Engineer: The target is the damage-inducible protein DinB from Hydrotalea, or possibly one domain of it. The site combines a stretch of strands with a neighbouring helix end and loop.

The target sequence is MKSLFISYAIYNQWANLQLIHVIQNLEPAKHHQIVVSSFPSIYSTLLHLLGAETIWWQRLREEPQTGWQLKDAGLSTSDVLNGLARQDTLWVEWMNGLNDEQLEKVILYKNSKKEYFEQPLWQILLHIFNHSTYHRGQLVTMLRQLGVTELPSTDYIQWVRI

The starting 64-residue minibinder is QVTIAEIVSIEADGDGYVTVRVREVGGDPDTDLYRQIPAEKKDDPEELEEIREDAAAVFERRKQ

This is the structural model for those sequences.
Amino acid sequence: MKSLFISYAIYNQWANLQLIHVIQNLEPAKHHQIVVSSFPSIYSTLLHLLGAETIWWQRLREEPQTGWQLKDAGLSTSDVLNGLARQDTLWVEWMNGLNDEQLEKVILYKNSKKEYFEQPLWQILLHIFNHSTYHRGQLVTMLRQLGVTELPSTDYIQWVRI
Amino acid sequence: QVTIAEIVSIEADGDGYVTVRVREVGGDPDTDLYRQIPAEKKDDPEELEEIREDAAAVFERRKQ
């Protein structure tokens, strides 16, 4: 079980890095250009990715749950991209310290509304990386609509072949 | 029936954290709940009471 989730965390890091490089080279005006999706722009979709990874980290580490307030921090696109890369490194490093017994433990946590939840740690981790995969699909579509013609693969199967 | 949660262990994880293991009074160990907290909070009575209250709410919900 541990090796599967370490692999998934490293894949998530790799997949985000592929899109980070594309977005870093994207014309700055396009970062905030409106594209019809769950969130109205590349920037807002990236901010949601970082926010979601950050909030789950904070829940698991019993830190103040400020991940959903990042939208109010005046962050540049570069700040968000660097923050996402940094958060992905934290996941990989923390995951290397876990064992199968810890992955099976039912975690007691609260959301920002003080609602109580329980989930095995492995389900929380699966959700985090699956959620990022969902929104990376949206980012790829948005980048194509913004005129990016050469997009790297973010497919899991492509990563495991490297 | 009043659902009561008790802390059954607090174990160091390394990296400055501890894992608090919580059980429903009369419950099966296989049904325990876990929360990680910073090690400096392991003796904070308000933190530990919050953990028991949160766990009791979750144990009560399991009965629905």

Analyst: All structures and binding outcomes here come from computation, not measurement. The binder's third strand pairs with target Val106 and Leu108, and its helix lies across target Leu108, Lys110, Tyr116 and Glu118. Each step mutates the parent sequence, meaning the best design so far.

Engineer: The first mutation is p.Tyr34Val, in the binder's third strand. What happens?

Analyst: Tyr34 rests against target Lys105 and makes the backbone hydrogen bonds to Val106 and Leu108. With valine, predicted affinity falls sharply. No reliable pose emerges, which suggests the ring helps support this pairing.

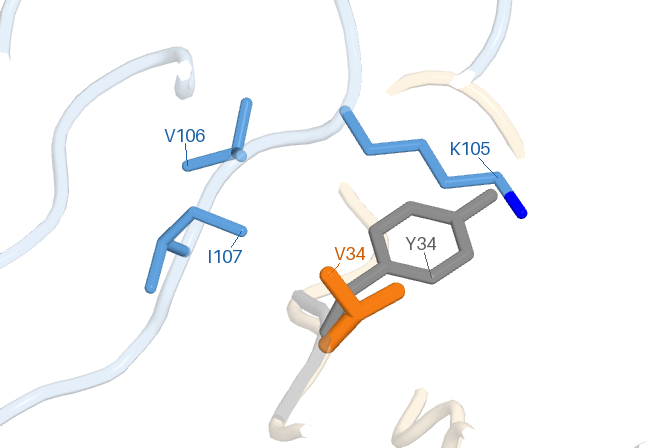
The mutation p.Tyr34Val, with the old side chain gray, the new one orange, and target Lys105, Val106 and Ile107 blue. Throughout, dashed lines are the polar contacts of just the one model drawn; the text follows the consensus of the predictions, so the two can differ.

Engineer: And p.Tyr17Phe, in the second strand?

Analyst: Tyr17 leans on target Arg61 and hydrogen-bonds to its backbone. The variant ranks worse. Its placement is uncertain, plausibly because phenylalanine lacks the hydroxyl for that bond.

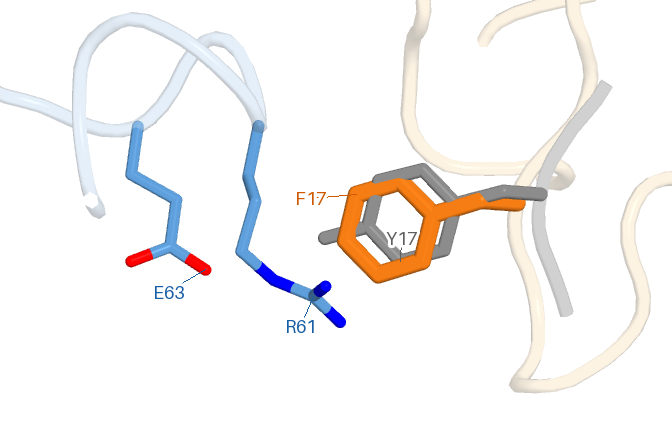
Binder p.Tyr17Phe beside target Arg61 and Glu63.

Engineer: What does p.Asp54Ala do in the helix?

Analyst: Asp54 touches target Leu108, salt-bridges to Lys110 and hydrogen-bonds to Tyr116. Predicted affinity rises, and this becomes the parent sequence. Ala54 sits against target Leu108 and Tyr116, while binder Glu50 takes over hydrogen bonding to that tyrosine. A methyl group probably suits this nonpolar patch better than a carboxylate.

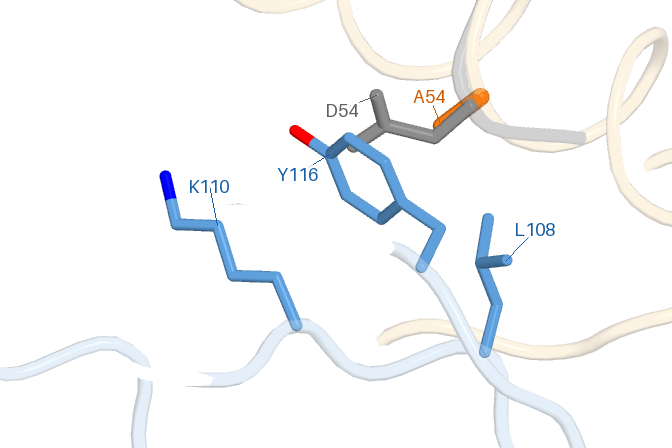
Binder p.Asp54Ala with target Leu108, Lys110 and Tyr116.

Engineer: The next step combines p.Ala12Pro and p.Gln36Ser.

Analyst: Ala12, in the first strand, has no lasting target contact, and Gln36, in the third, hydrogen-bonds to target Arg61. The pair scores above the parent sequence, and both are kept. Pro12 stays off the interface, Ser36 only grazes target Leu60, Arg61 and Glu62, and binder Asp15 loses its salt bridge to target Arg61. These contacts don't explain the gain, and neither mutation can take sole credit.

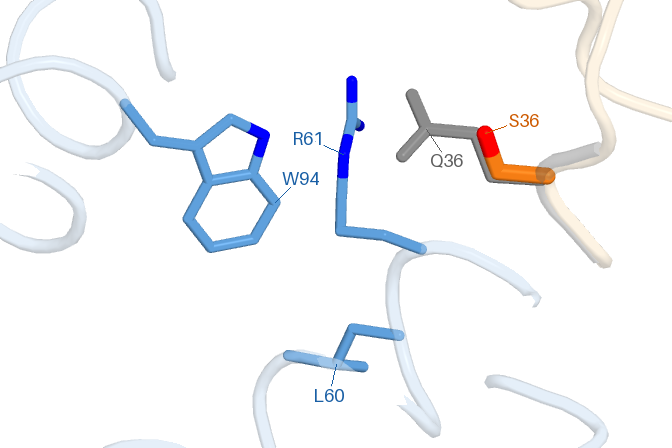
Binder p.Gln36Ser near target Leu60, Arg61 and Trp94.

Engineer: How about p.Glu47Arg, in the helix?

Analyst: Glu47 sits near target Glu62, another negative charge. The reversal is predicted to strengthen binding and joins the parent sequence. Arg47 and binder Lys41 both gain salt bridges to that glutamate, and binder Arg35 hydrogen-bonds to the target backbone at Arg59 and Leu108. Turning repulsion into attraction is the likely benefit.

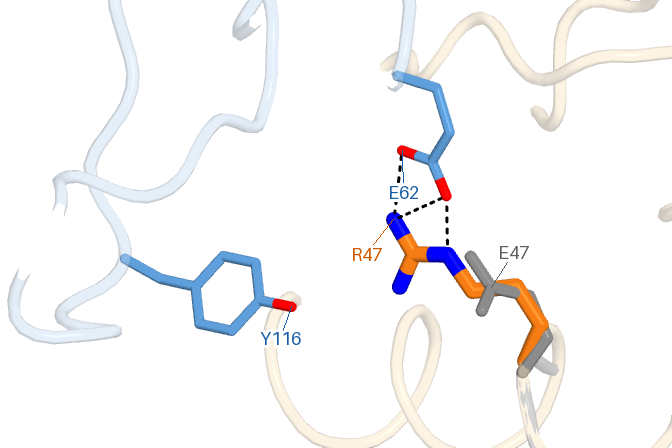
Binder p.Glu47Arg with target Glu62 and Tyr116.

Engineer: What comes of p.Ser36Lys?

Analyst: Ser36 lightly brushes target Leu60, Arg61 and Glu62. Lysine ranks far worse. It presses against the positive target Arg61, whose backbone loses its hydrogen bond from binder Tyr17. Repulsion and crowding may both contribute.

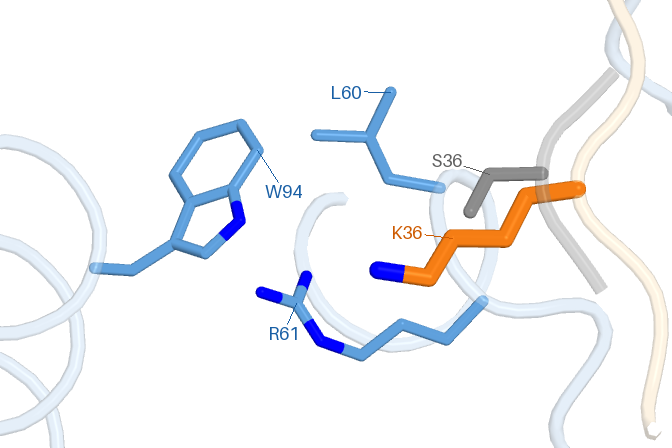
Binder p.Ser36Lys near target Leu60, Arg61 and Trp94.

Engineer: And p.Pro38Glu, further along that strand?

Analyst: Pro38 lies against target Glu62. Predicted affinity falls steeply. Glu38 finds no stable partner, and binder Ala54 loses contact with target Leu108. The strand may need proline's rigidity, and an acid is probably unwelcome near the target's glutamate.

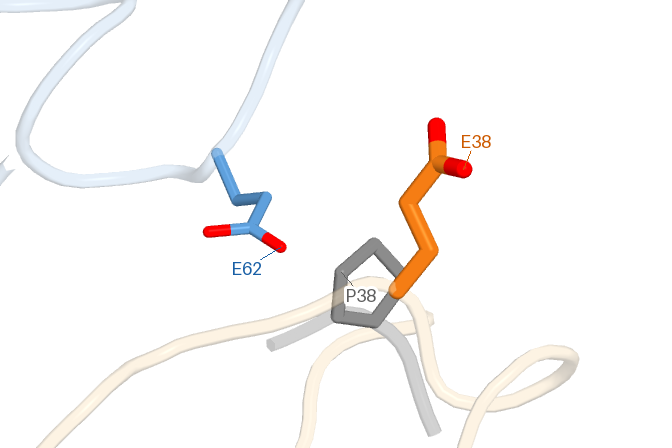
Binder p.Pro38Glu and target Glu62.

Engineer: Back in the helix, what about p.Ala55Leu?

Analyst: Ala55 makes only glancing contact with target Leu108. Leucine scores far below the parent sequence. There is no dependable pose to inspect, but the space may be too tight for a larger side chain.

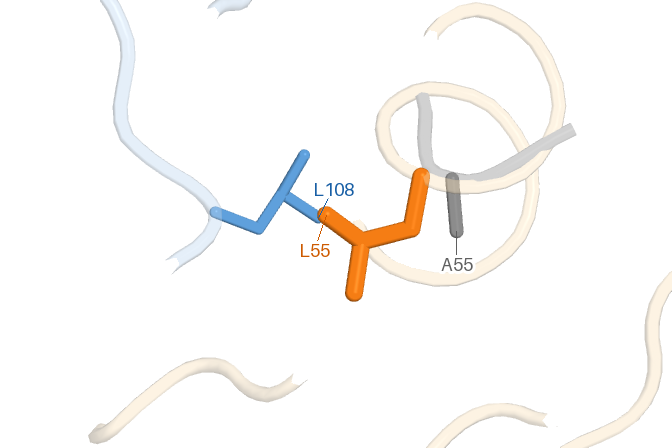
Binder p.Ala55Leu overlaid on the parent sequence's pose, by target Leu108.

Engineer: What if p.Asp15Glu comes with p.Arg35Trp?

Analyst: Asp15, in a loop, just reaches target Arg61. Binder Arg35 bonds to the backbone of target Arg59 and Leu108 and salt-bridges to Glu62. Together the mutations are predicted to weaken binding greatly, and the complex is left uncertain. Tryptophan could hardly reproduce arginine's polar network, though its effect isn't isolated.

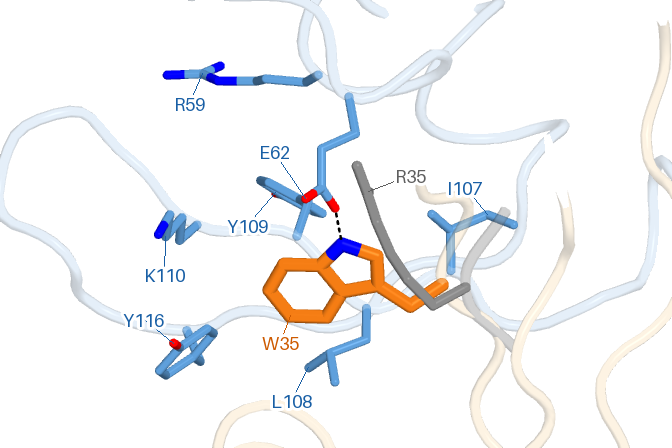
Binder p.Arg35Trp among target residues including Arg59, Glu62 and Leu108.

Engineer: How does p.Arg62Asp fare, near the binder helix's end?

Analyst: Binder Arg62 lies along target Glu118 and forms a salt bridge with it. The variant is predicted to bind worse. Asp62 puts a like charge beside that glutamate, and a new bridge to it from binder Arg61 apparently fails to compensate.

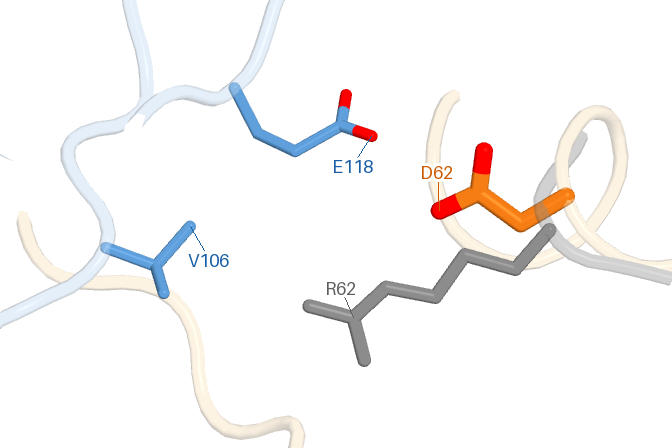
Binder p.Arg62Asp with target Val106 and Glu118.

Engineer: Take p.Pro38Gln together with p.Arg47Lys.

Analyst: Both original residues meet target Glu62, the proline by packing and the arginine by a salt bridge. This step ranks far worse, with no trustworthy pose. Lysine keeps the positive charge, so the lost proline is a reasonable suspect, but the effects can't be separated.

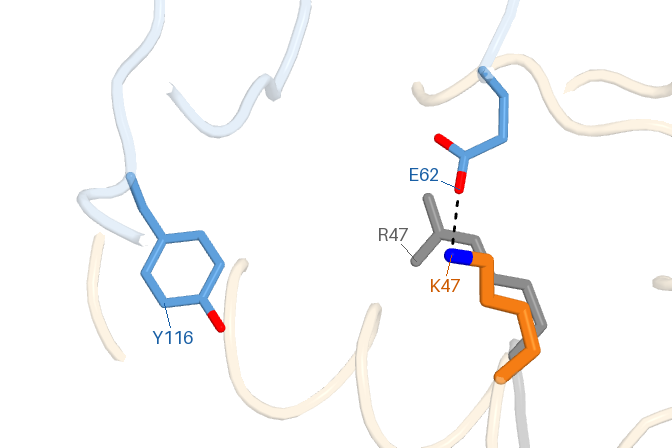
Binder p.Arg47Lys near target Glu62 and Tyr116.

Engineer: And p.Tyr34Trp with p.Ile51Lys?

Analyst: Tyr34 pairs with the target strand, while Ile51, in the helix, skims target Leu108. Predicted affinity falls a long way, and no clear pose results. A bulkier ring, a charge in a nonpolar spot, or both could be responsible.

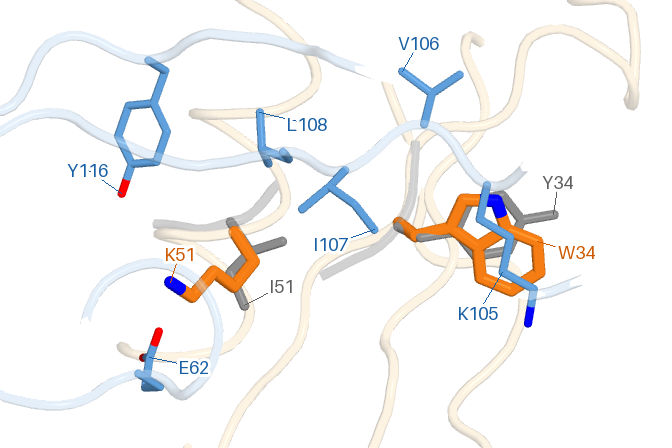
Binder p.Tyr34Trp and p.Ile51Lys overlaid on the parent sequence's pose, near target Lys105, Val106 and Leu108.

Engineer: What does p.Arg47Asn do?

Analyst: Arg47 holds a salt bridge to target Glu62. Asparagine scores below it. Asn47 scarcely reaches the glutamate, and binder Lys41 loses its bridge too, supporting the idea that a long, positive side chain helps here.

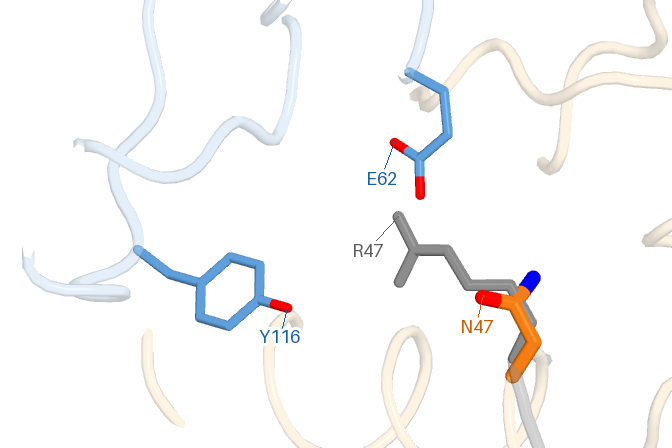
Binder p.Arg47Asn beside target Glu62 and Tyr116.

Engineer: How about p.Tyr34Met plus p.Ala54Met?

Analyst: Tyr34's ring meets target Lys105, and binder Ala54 meets target Leu108 and Tyr116. The double mutant ranks worse. Both methionines keep those contacts, and Met54 adds target Tyr109, but binder Glu50 loses its hydrogen bond to target Tyr116, and binder Arg21 nears the positive target Lys105. Those costs may outweigh the extra packing.

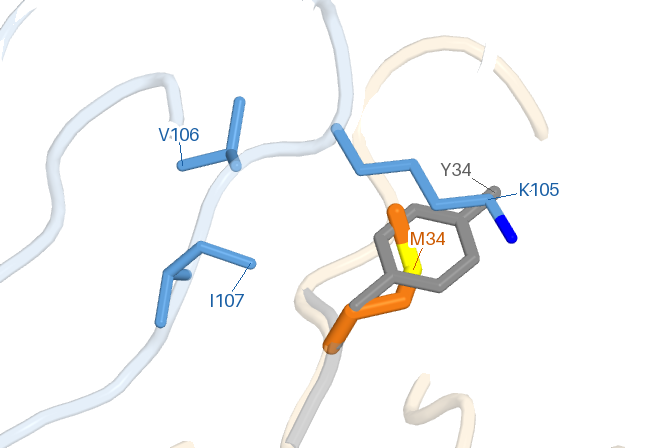
Binder p.Tyr34Met with target Lys105, Val106 and Ile107.

Engineer: What follows from p.Asp32Ser and p.Glu50Lys?

Analyst: Asp32, in a loop, grazes target Val106, while binder Glu50 salt-bridges to target Lys110 and hydrogen-bonds to Tyr116. Predicted affinity falls. Ser32 keeps its faint contact, but Lys50 has no steady partner, making the charge reversal the likelier, though unproven, cause.

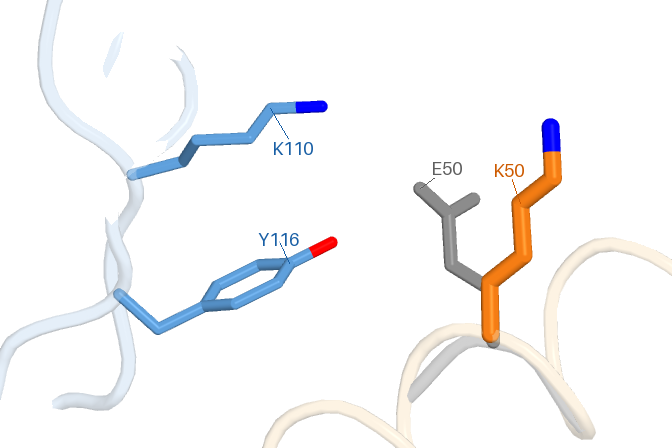
Binder p.Glu50Lys near target Lys110 and Tyr116.

Engineer: What does p.Tyr34Val do in the current parent sequence?

Analyst: Tyr34 still rests on target Lys105 and pairs with Val106 and Leu108. Valine is predicted to bind worse, by less than before. This time the pairing survives and Val34 touches target Lys105 and Ile107, but binder Arg21 approaches that lysine. Tyrosine may help keep those positive charges apart.

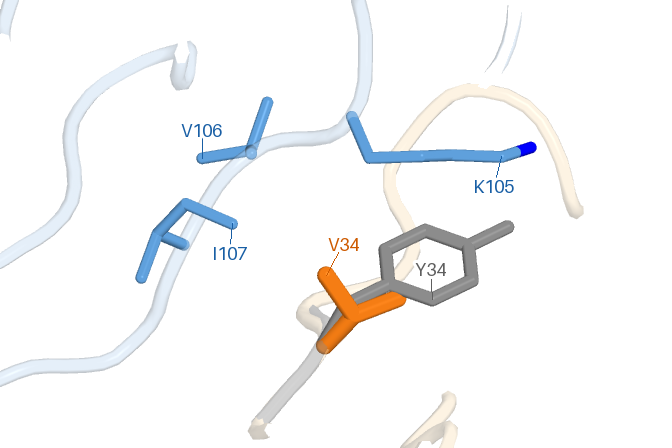
Binder p.Tyr34Val beside target Lys105, Val106 and Ile107.

Engineer: And p.Pro38Ile?

Analyst: Pro38 is in contact with target Glu62. Isoleucine ranks far worse and gives no convincing pose. Since nonpolar and acidic replacements both suffer, proline's backbone constraint probably matters.

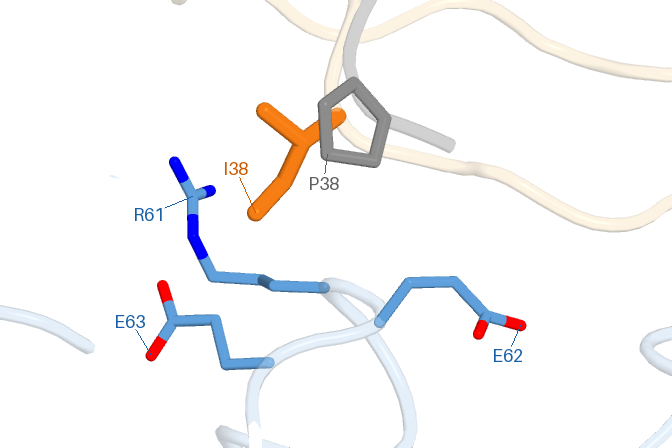
Binder p.Pro38Ile with target Arg61, Glu62 and Glu63.

Engineer: What about p.Ser36Leu with p.Val58Lys?

Analyst: Ser36 skirts target Leu60, Arg61 and Glu62, and Val58, in the binder helix, nestles among target Leu108, Tyr116 and Glu118. The combination scores far below the parent sequence. The binder shifts, so Leu36 pairs with the backbone of target Val106, Lys58 salt-bridges to target Glu118, and binder Tyr17 leaves target Arg61. Either mutation could disfavor the original arrangement.

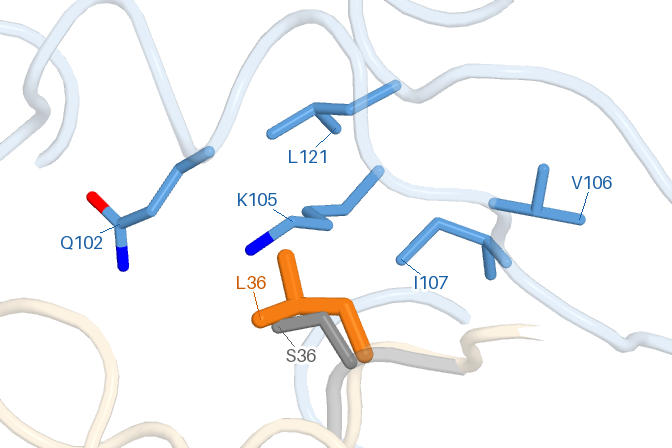
Binder p.Ser36Leu, with the old binder overlaid on the new pose, near target Gln102, Lys105, Val106 and Ile107.

Engineer: Which design is best overall?

Analyst: The one carrying p.Ala12Pro, p.Gln36Ser, p.Glu47Arg and p.Asp54Ala. It ranks far better than the start, and its interface is predicted with confidence.

Its sequence is QVTIAEIVSIEPDGDGYVTVRVREVGGDPDTDLYRSIPAEKKDDPERLEEIREAAAAVFERRKQ

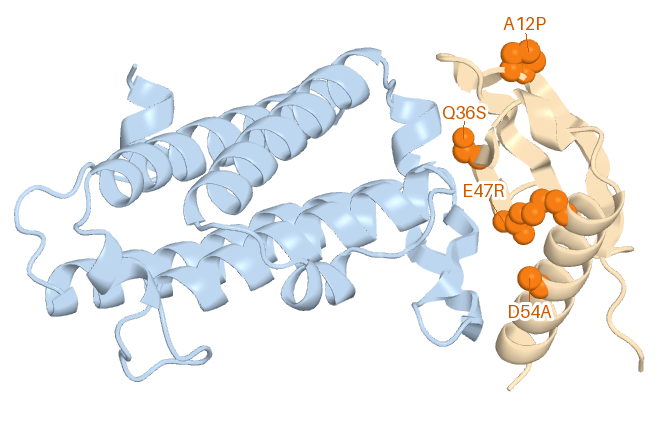
The final complex, with the target pale blue, the binder pale orange, and side chains changed from the start as orange spheres.

Engineer: So what does this target want from a binder?

Analyst: The predictions favor a strand paired with target Val106 and Leu108, with tyrosine at binder position 34 and proline at 38. Nonpolar binder residues Leu33, Ala54 and Val58 cover the patch around target Leu108, and binder Tyr17 offers a hydroxyl to the backbone of target Arg61.

They also favor complementary charges: binder Arg35, Lys41 and Arg47 around target Glu62, binder Glu50 at target Lys110, and binder Arg62 at target Glu118. They argue against facing those target residues with like charges, enlarging binder Ser36 or Ala55, and replacing binder Tyr34 or Pro38.